# Substitutions at a nanobody interface with ENX92_05765

The target is the nucleoid-associated protein ENX92_05765 from Armatimonadota, possibly a single domain of it: MSPGFGGRNPFGALGDLNRLVRQAQKMQEDLQAAQEELEQARITASSGGGAVVATVTGKGRLLDLSIRPEVVDSNDVEMLQDLIVTAVREAQTQAEQHAKKRMEEIAGASGMPPGLF

The starting binder is a nanobody: QVQLVESGGGVVQTGDSLMLSCTVSGHTVSTYNVGWFRQTPRKQREFVAAILRGSSSTIYGNSVKGRFTVSRDNAKNMVYLRMNSLKPEDTAVYFCAVNNNRVVIISDESFYDYWGQGTQVTVSS

In silico complex, binder last:
Amino acid sequence: MSPGFGGRNPFGALGDLNRLVRQAQKMQEDLQAAQEELEQARITASSGGGAVVATVTGKGRLLDLSIRPEVVDSNDVEMLQDLIVTAVREAQTQAEQHAKKRMEEIAGASGMPPGLF
Amino acid sequence: QVQLVESGGGVVQTGDSLMLSCTVSGHTVSTYNVGWFRQTPRKQREFVAAILRGSSSTIYGNSVKGRFTVSRDNAKNMVYLRMNSLKPEDTAVYFCAVNNNRVVIISDESFYDYWGQGTQVTVSS
Repeated sequence: MSPGFGGRNPFGALGDLNRLVRQAQKMQEDLQAAQEELEQARITASSGGGAVVATVTGKGRLLDLSIRPEVVDSNDVEMLQDLIVTAVREAQTQAEQHAKKRMEEIAGASGMPPGLF
Repeated sequence: QVQLVESGGGVVQTGDSLMLSCTVSGHTVSTYNVGWFRQTPRKQREFVAAILRGSSSTIYGNSVKGRFTVSRDNAKNMVYLRMNSLKPEDTAVYFCAVNNNRVVIISDESFYDYWGQGTQVTVSS
């Protein structure tokens, strides 16, 4: 039971404050769980038809880089560099988008009033 | 279209090893990223491991890294999950699943297009 629904008196203002506190506490818990979830997430991207594959966490931390020997050519290091940068950046971009989406879902699900949406 | 069948599940003791197989029919397995997921009644489906399309690159969830190994046999069109040092918390239904995305959240089940029916693994203490 939550007195003060309707907001006609000091009990109404107190009830709204209690709701906001519970919403903030839930949001904090959800953010902590999301940070752990992002660290467990694995995002991959490849370049050169699979010749270079990058794997990052949901926070964008690079975990692994796989390179097929066929694209390692000491006479064309620039091409290898381009393949690596492409794979890493694509994986990190997807990780950033994933993390952003997750944070927006937590803000919406926290019970906080929608902002100006 | 693509069909996946898991096999090799069963009841084992803590510390045992077990190998699961995923038989792929309808398409060549090397054209897919193949992921292993597991499900218990009380928890969300958890990513276990994956082997990437067109390569031997493998990815492991933190809870199984160092204990589990995923591999692919293109001649048999199969993917394997070797599970060593099994613990009671590894008890679950294990699923294989595939996608062919070049850029993917490999640990996110929503990116997988085809799924097997699952095979039960039970680890007794």

The nanobody's CDR3 residues 102 to 107 run along the target strand from R42 to S46, pairing backbone to backbone and reaching the target's helical residues E90, Q94 and H98. CDR2 lies against the strands around target T44 and V53. Numbering is sequential along each chain and follows no antibody scheme.

All structures and binding effects here are predictions, and experiments might show otherwise.

## 1. V104Y

Binder V104 forms a backbone hydrogen bond with target T44. Is predicted binding up, down or flat after V104Y?

Down. The variant has no reliable placement on the target, so the cause is uncertain, but a large ring may fit poorly within the paired strand. V104 stays.

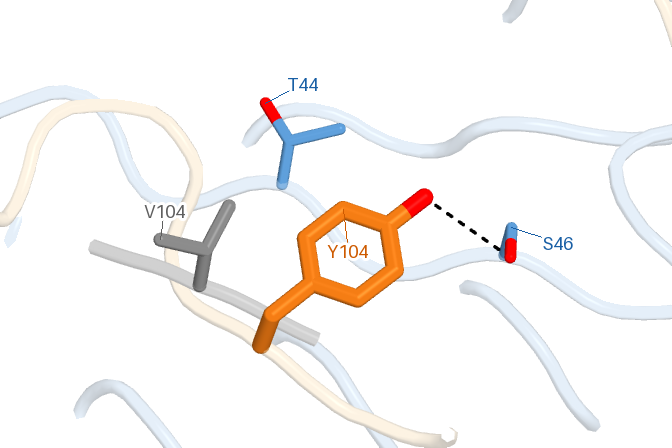
V104Y near target T44 and S46, with the old side chain gray, the new one orange and target residues blue. These views use one predicted model apiece and draw its polar contacts as dashes; a bond that most other predictions lack is treated as absent in the text.

## 2. F111I

Binder F111 only grazes target Q94. Does F111I make a worse binder than the best design so far?

Yes, it is predicted to bind worse, and its position becomes uncertain. So slight a contact hardly explains this; perhaps the ring supports the shape of CDR3. F111 stays.

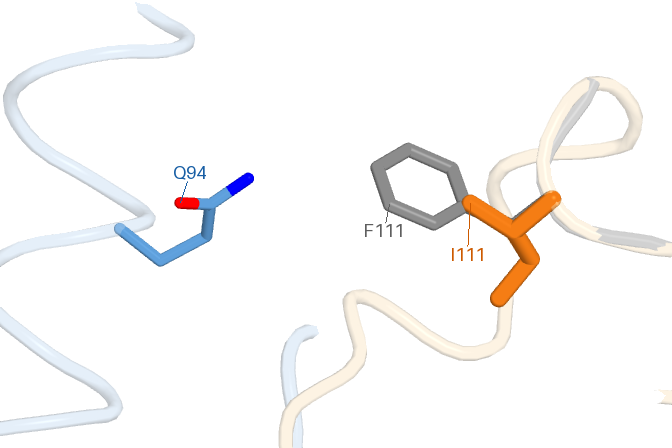
F111I overlaid on the earlier design's pose, near target Q94.

## 3. G54N and S57A

In CDR2, G54 has a backbone hydrogen bond to target R68, and S57 hydrogen-bonds to target S66. After G54N and S57A, does predicted binding go down?

No, it rises sharply. N54 keeps the R68 bond, while A57 gives up S66 and rests against target V53. A methyl group may suit that nonpolar spot, and replacing glycine may stiffen the loop, but neither effect is isolated. Both substitutions carry forward.

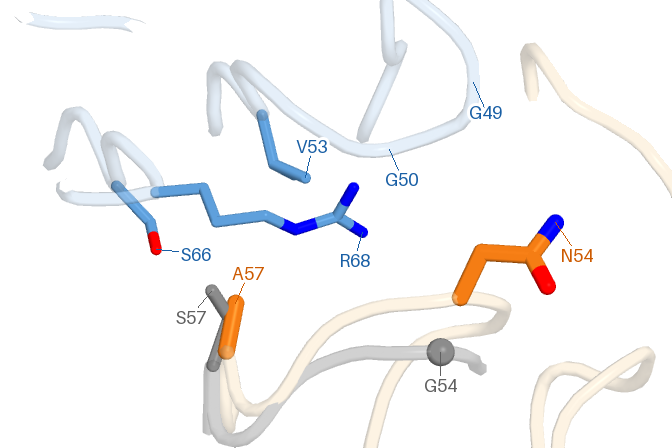
G54N and S57A with target V53, S66 and R68.

## 4. V103H, I105Q, I106Y and S107Q

Binder V103 touches target A45, E90 and Q94, and I105 touches I43 and H98. Binder I106 lies against R42 and T44 and, like S107, bonds to R42's backbone. Is predicted binding up, down or flat after V103H, I105Q, I106Y and S107Q?

Far down, with no dependable pose. Replacing three aliphatic side chains with more polar ones probably spoils the packing, though no single substitution can be blamed. None is kept.

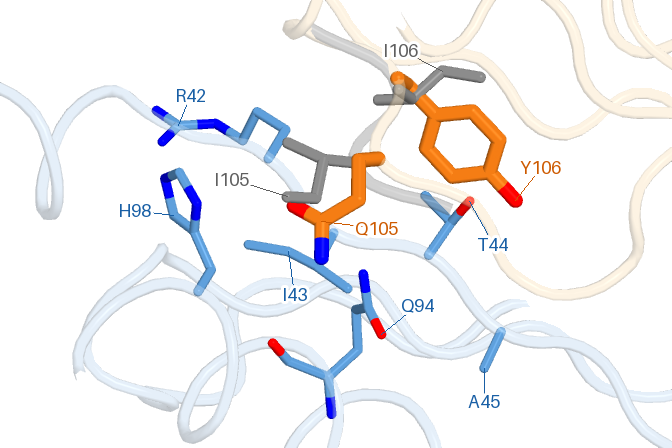
I106Y and I105Q overlaid on the earlier pose, near target R42, I43, T44 and H98.

## 5. R102K

Binder R102 packs against target S46, makes two hydrogen bonds to its backbone and forms a salt bridge with E90. Does R102K bind worse than the best design so far?

Yes, it is predicted to bind far worse. Lysine keeps only the backbone pairing with S46. In this setting, positive charge alone seems unable to replace arginine's broad, hydrogen-bonding tip. The substitution is dropped.

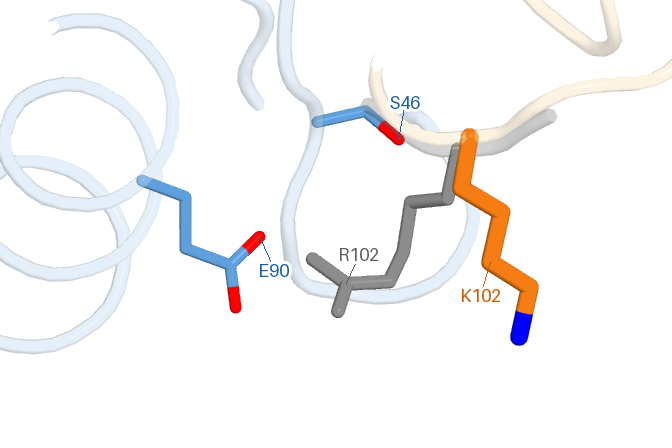
R102K with target S46 and E90.

## 6. R102D and I106V

R102D replaces the binder's partner for target S46 and E90, while I106V shortens the side chain on R42 and T44. Does predicted binding go down?

Yes, steeply. V106 retains its contacts, and binder Y60 and S107 gain contacts with target R42 and A41, respectively. However, D102 has no lasting contact, and binder V103 leaves A45 and E90, suggesting that this end of the loop loosens here. The variant is set aside.

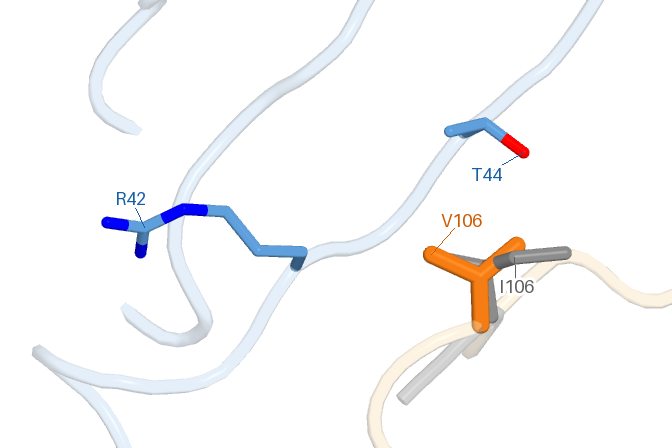
I106V with target R42 and T44.

## 7. R102Y, V104P, I105V and F111D

Binder R102 holds target S46 and E90, V104 pairs with T44, I105 touches I43 and H98, and F111 brushes Q94. Is predicted binding up, down or flat after R102Y, V104P, I105V and F111D?

Far down, and the binder cannot be placed reliably. Proline lacks the backbone NH used in strand pairing, making it a plausible culprit, but the other three may contribute. All are discarded.

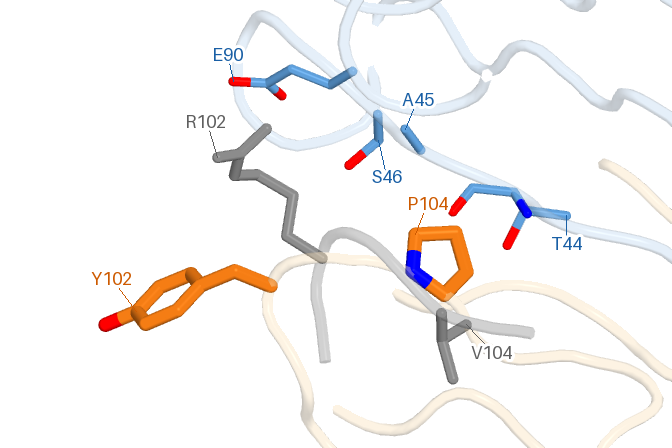
R102Y and V104P overlaid on the earlier pose, near target T44, S46 and E90.

## 8. R102Q, I105Y, I106L and S107L

R102Q and I105Y alter the binder's contacts with target S46, E90, I43 and H98, while I106L and S107L alter its grip around R42. Is this a worse binder than the best design so far?

Yes, predicted binding is far weaker, with no clear pose. The new shapes may crowd the paired strands, although their effects cannot be separated. None carries forward.

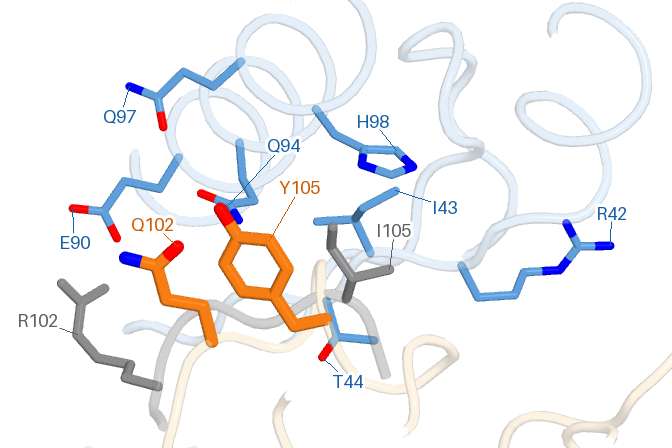
R102Q and I105Y overlaid on the earlier pose, near target I43, E90, Q94 and H98.

## 9. L52I, R102D, S107T and Y112W

Binder L52 rests on target T44 and V53, R102 engages S46 and E90, S107 bonds to R42's backbone, and Y112 has no consistent contact. After L52I, R102D, S107T and Y112W, does predicted binding go down?

No, it goes up. I52 keeps the same partners, and W112 remains unengaged. D102 lacks the salt bridge but this time retains backbone pairing with S46. T107 keeps its hydrogen bond and adds packing against A41 and R42. Elsewhere, binder I59 loses target T55, and binder N62 loses R42.

Threonine's extra methyl may help offset the losses, but the gain belongs to the group. Comparison with variant 6 suggests that aspartate's effect depends on the surrounding sequence. All four carry forward.

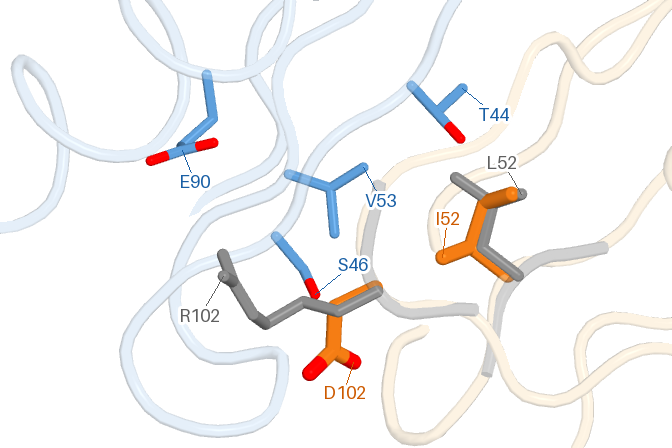
R102D and L52I with target T44, S46, V53 and E90.

## 10. I106V

Binder I106 pairs with the backbone of target R42 and leans on R42 and T44. Is predicted binding up, down or flat after I106V alone?

Up. V106 keeps both R42 interactions but loses T44, and binder V103 loses E90. These contacts do not explain the gain; the smaller side chain may simply sit more comfortably in this background. V106 is kept.

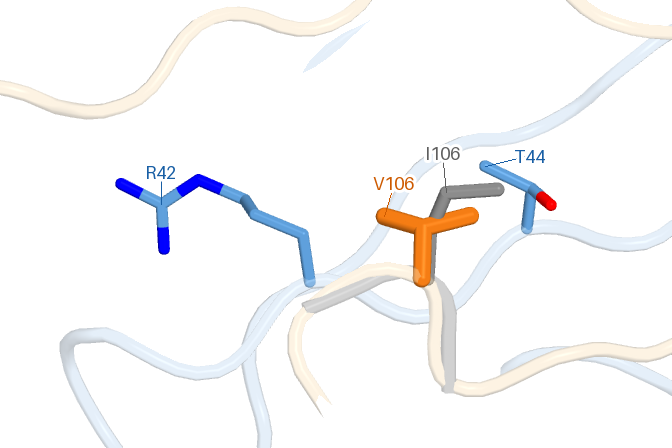
I106V beside target R42 and T44.

## 11. T107I

Binder T107 touches target A41 and R42 and hydrogen-bonds to R42's backbone. Does T107I bind worse than the best design so far?

Yes, far worse in the prediction. I107 touches only A41; binder I105 loses Q94, though V103 regains E90. Serine and threonine both offer a hydroxyl that isoleucine lacks, so the missing hydrogen bond is a likely cause. T107 stays.

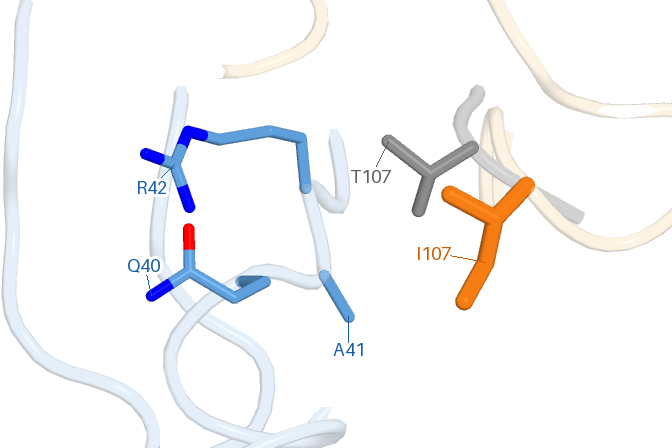
T107I with target Q40, A41 and R42.

## 12. E109S

Binder E109 has no persistent contact with the target. After E109S, does predicted binding go down?

No, it stays about level. S109 also makes no lasting contact, which probably explains the tolerance, although binder I105 loses target Q94. E109 is retained.

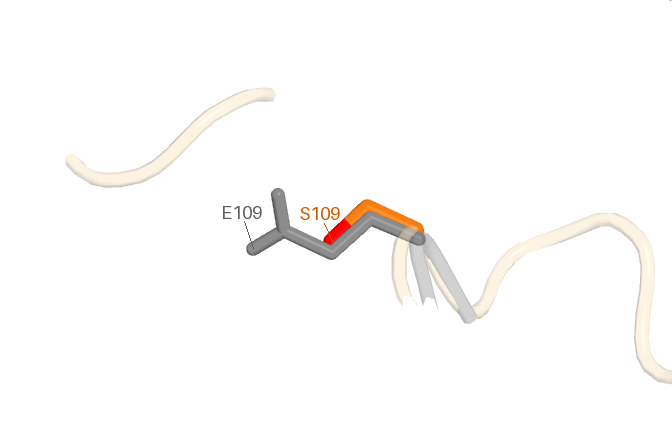
E109S, with no target residue close enough to draw.

## 13. N54E, V103T, V104F and I105E

Binder N54 and V104 make backbone bonds with target R68 and T44. V103 touches target A45 and Q94, and I105 touches I43, Q94 and H98. Is predicted binding up, down or flat after N54E, V103T, V104F and I105E?

Far down. Most contacts survive and several appear, including F104 packing against T44 and a hydrogen bond from E105 to H98, though E105 loses Q94. Burying a charge beside nonpolar I43 may cost more than those additions repay, but that substitution is not isolated. None is kept.

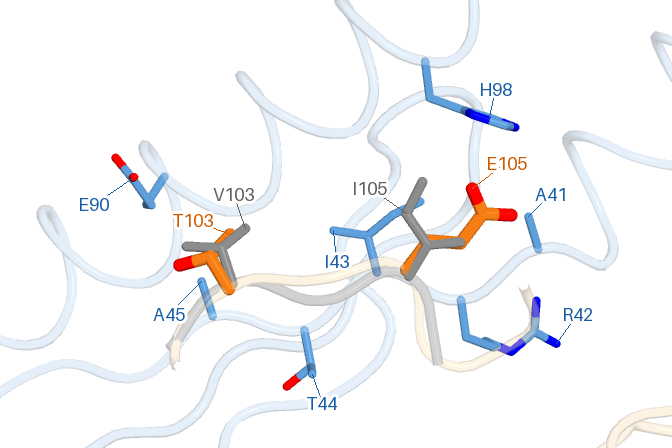
V103T and I105E with target I43, A45, E90 and H98.

## 14. I52K and I105V

Binder I52 covers target T44 and V53, and I105 meets I43, Q94 and H98. Do I52K and I105V make a worse binder than the best design so far?

Yes, predicted binding is much weaker. Both positions keep their partners, and K52 adds a hydrogen bond to T44, so the contacts offer little explanation. A partly buried lysine or looser packing by valine could be responsible. Both isoleucines stay.

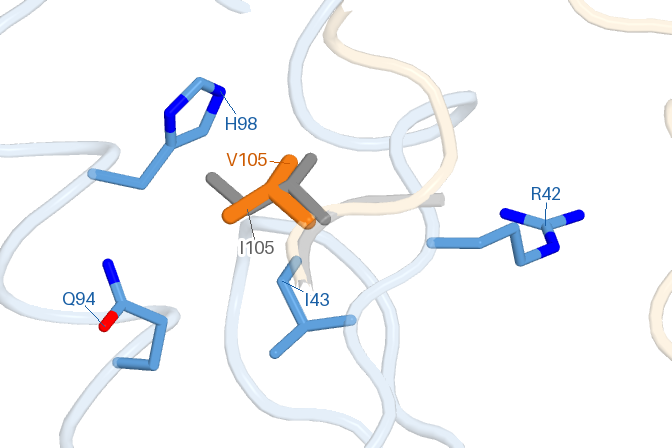
I105V with target I43, Q94 and H98.

## 15. V103Q and V104Y

Binder V103 sits against target A45 and Q94, while V104 pairs with T44. After V103Q and V104Y, does predicted binding go down?

Yes, greatly. Y104 keeps its backbone bond and spreads over T44, A45, E90 and Q94, but Q103 disengages. Binder D102 loses S46, I52 loses T44 and I105 loses Q94, although N62 regains R42. The ring may displace its neighbors, consistent with variant 1. Both valines stay.

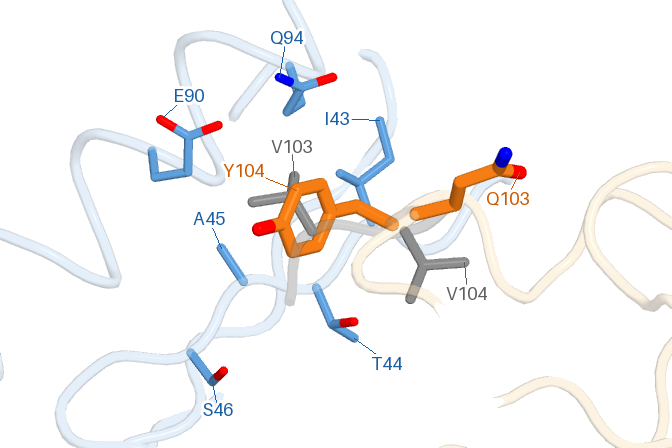
V104Y and V103Q with target T44, A45, E90 and Q94.

## What this target wants from a binder

The best design overall is variant 10, which carries L52I, G54N, S57A, R102D, I106V, S107T and Y112W. It is predicted to bind far better than the start, with a confidently modelled interface.

Its sequence is: QVQLVESGGGVVQTGDSLMLSCTVSGHTVSTYNVGWFRQTPRKQREFVAAIIRNSSATIYGNSVKGRFTVSRDNAKNMVYLRMNSLKPEDTAVYFCAVNNNDVVIVTDESFWDYWGQGTQVTVSS

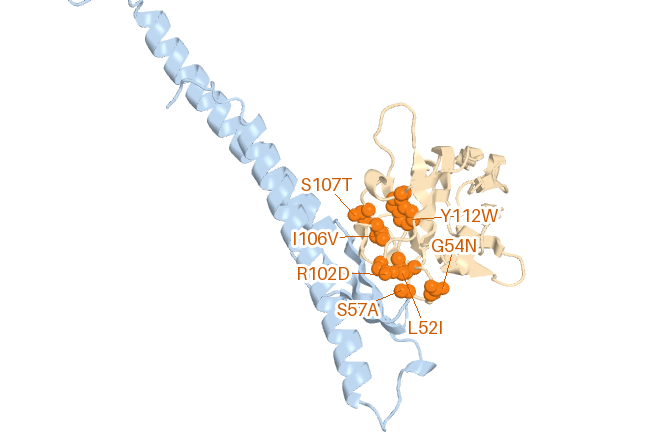
The final complex, with the target pale blue, the binder pale orange and side chains that differ from the start as orange spheres.

The predictions favor a CDR3 whose backbone pairs with target S46, T44 and R42 through binder positions 102, 104 and 106. Compact, branched nonpolar side chains suit this stretch: valine at 103, 104 and 106, and isoleucine at 105 against target I43 and H98. Position 107 favors a small hydroxyl-bearing residue that can bond to R42's backbone. In CDR2, the favored combination puts nonpolar I52 and A57 against target V53, with N54 beside R68.

The predictions argue against tyrosine at 104, lysine at 102, and isoleucine at 107 or 111. Less directly, combined substitutions warn against polar residues at 103 and 105, proline at 104 and lysine at 52. The salt bridge from 102 is dispensable in the right company, and extra contacts alone do not ensure stronger predicted binding.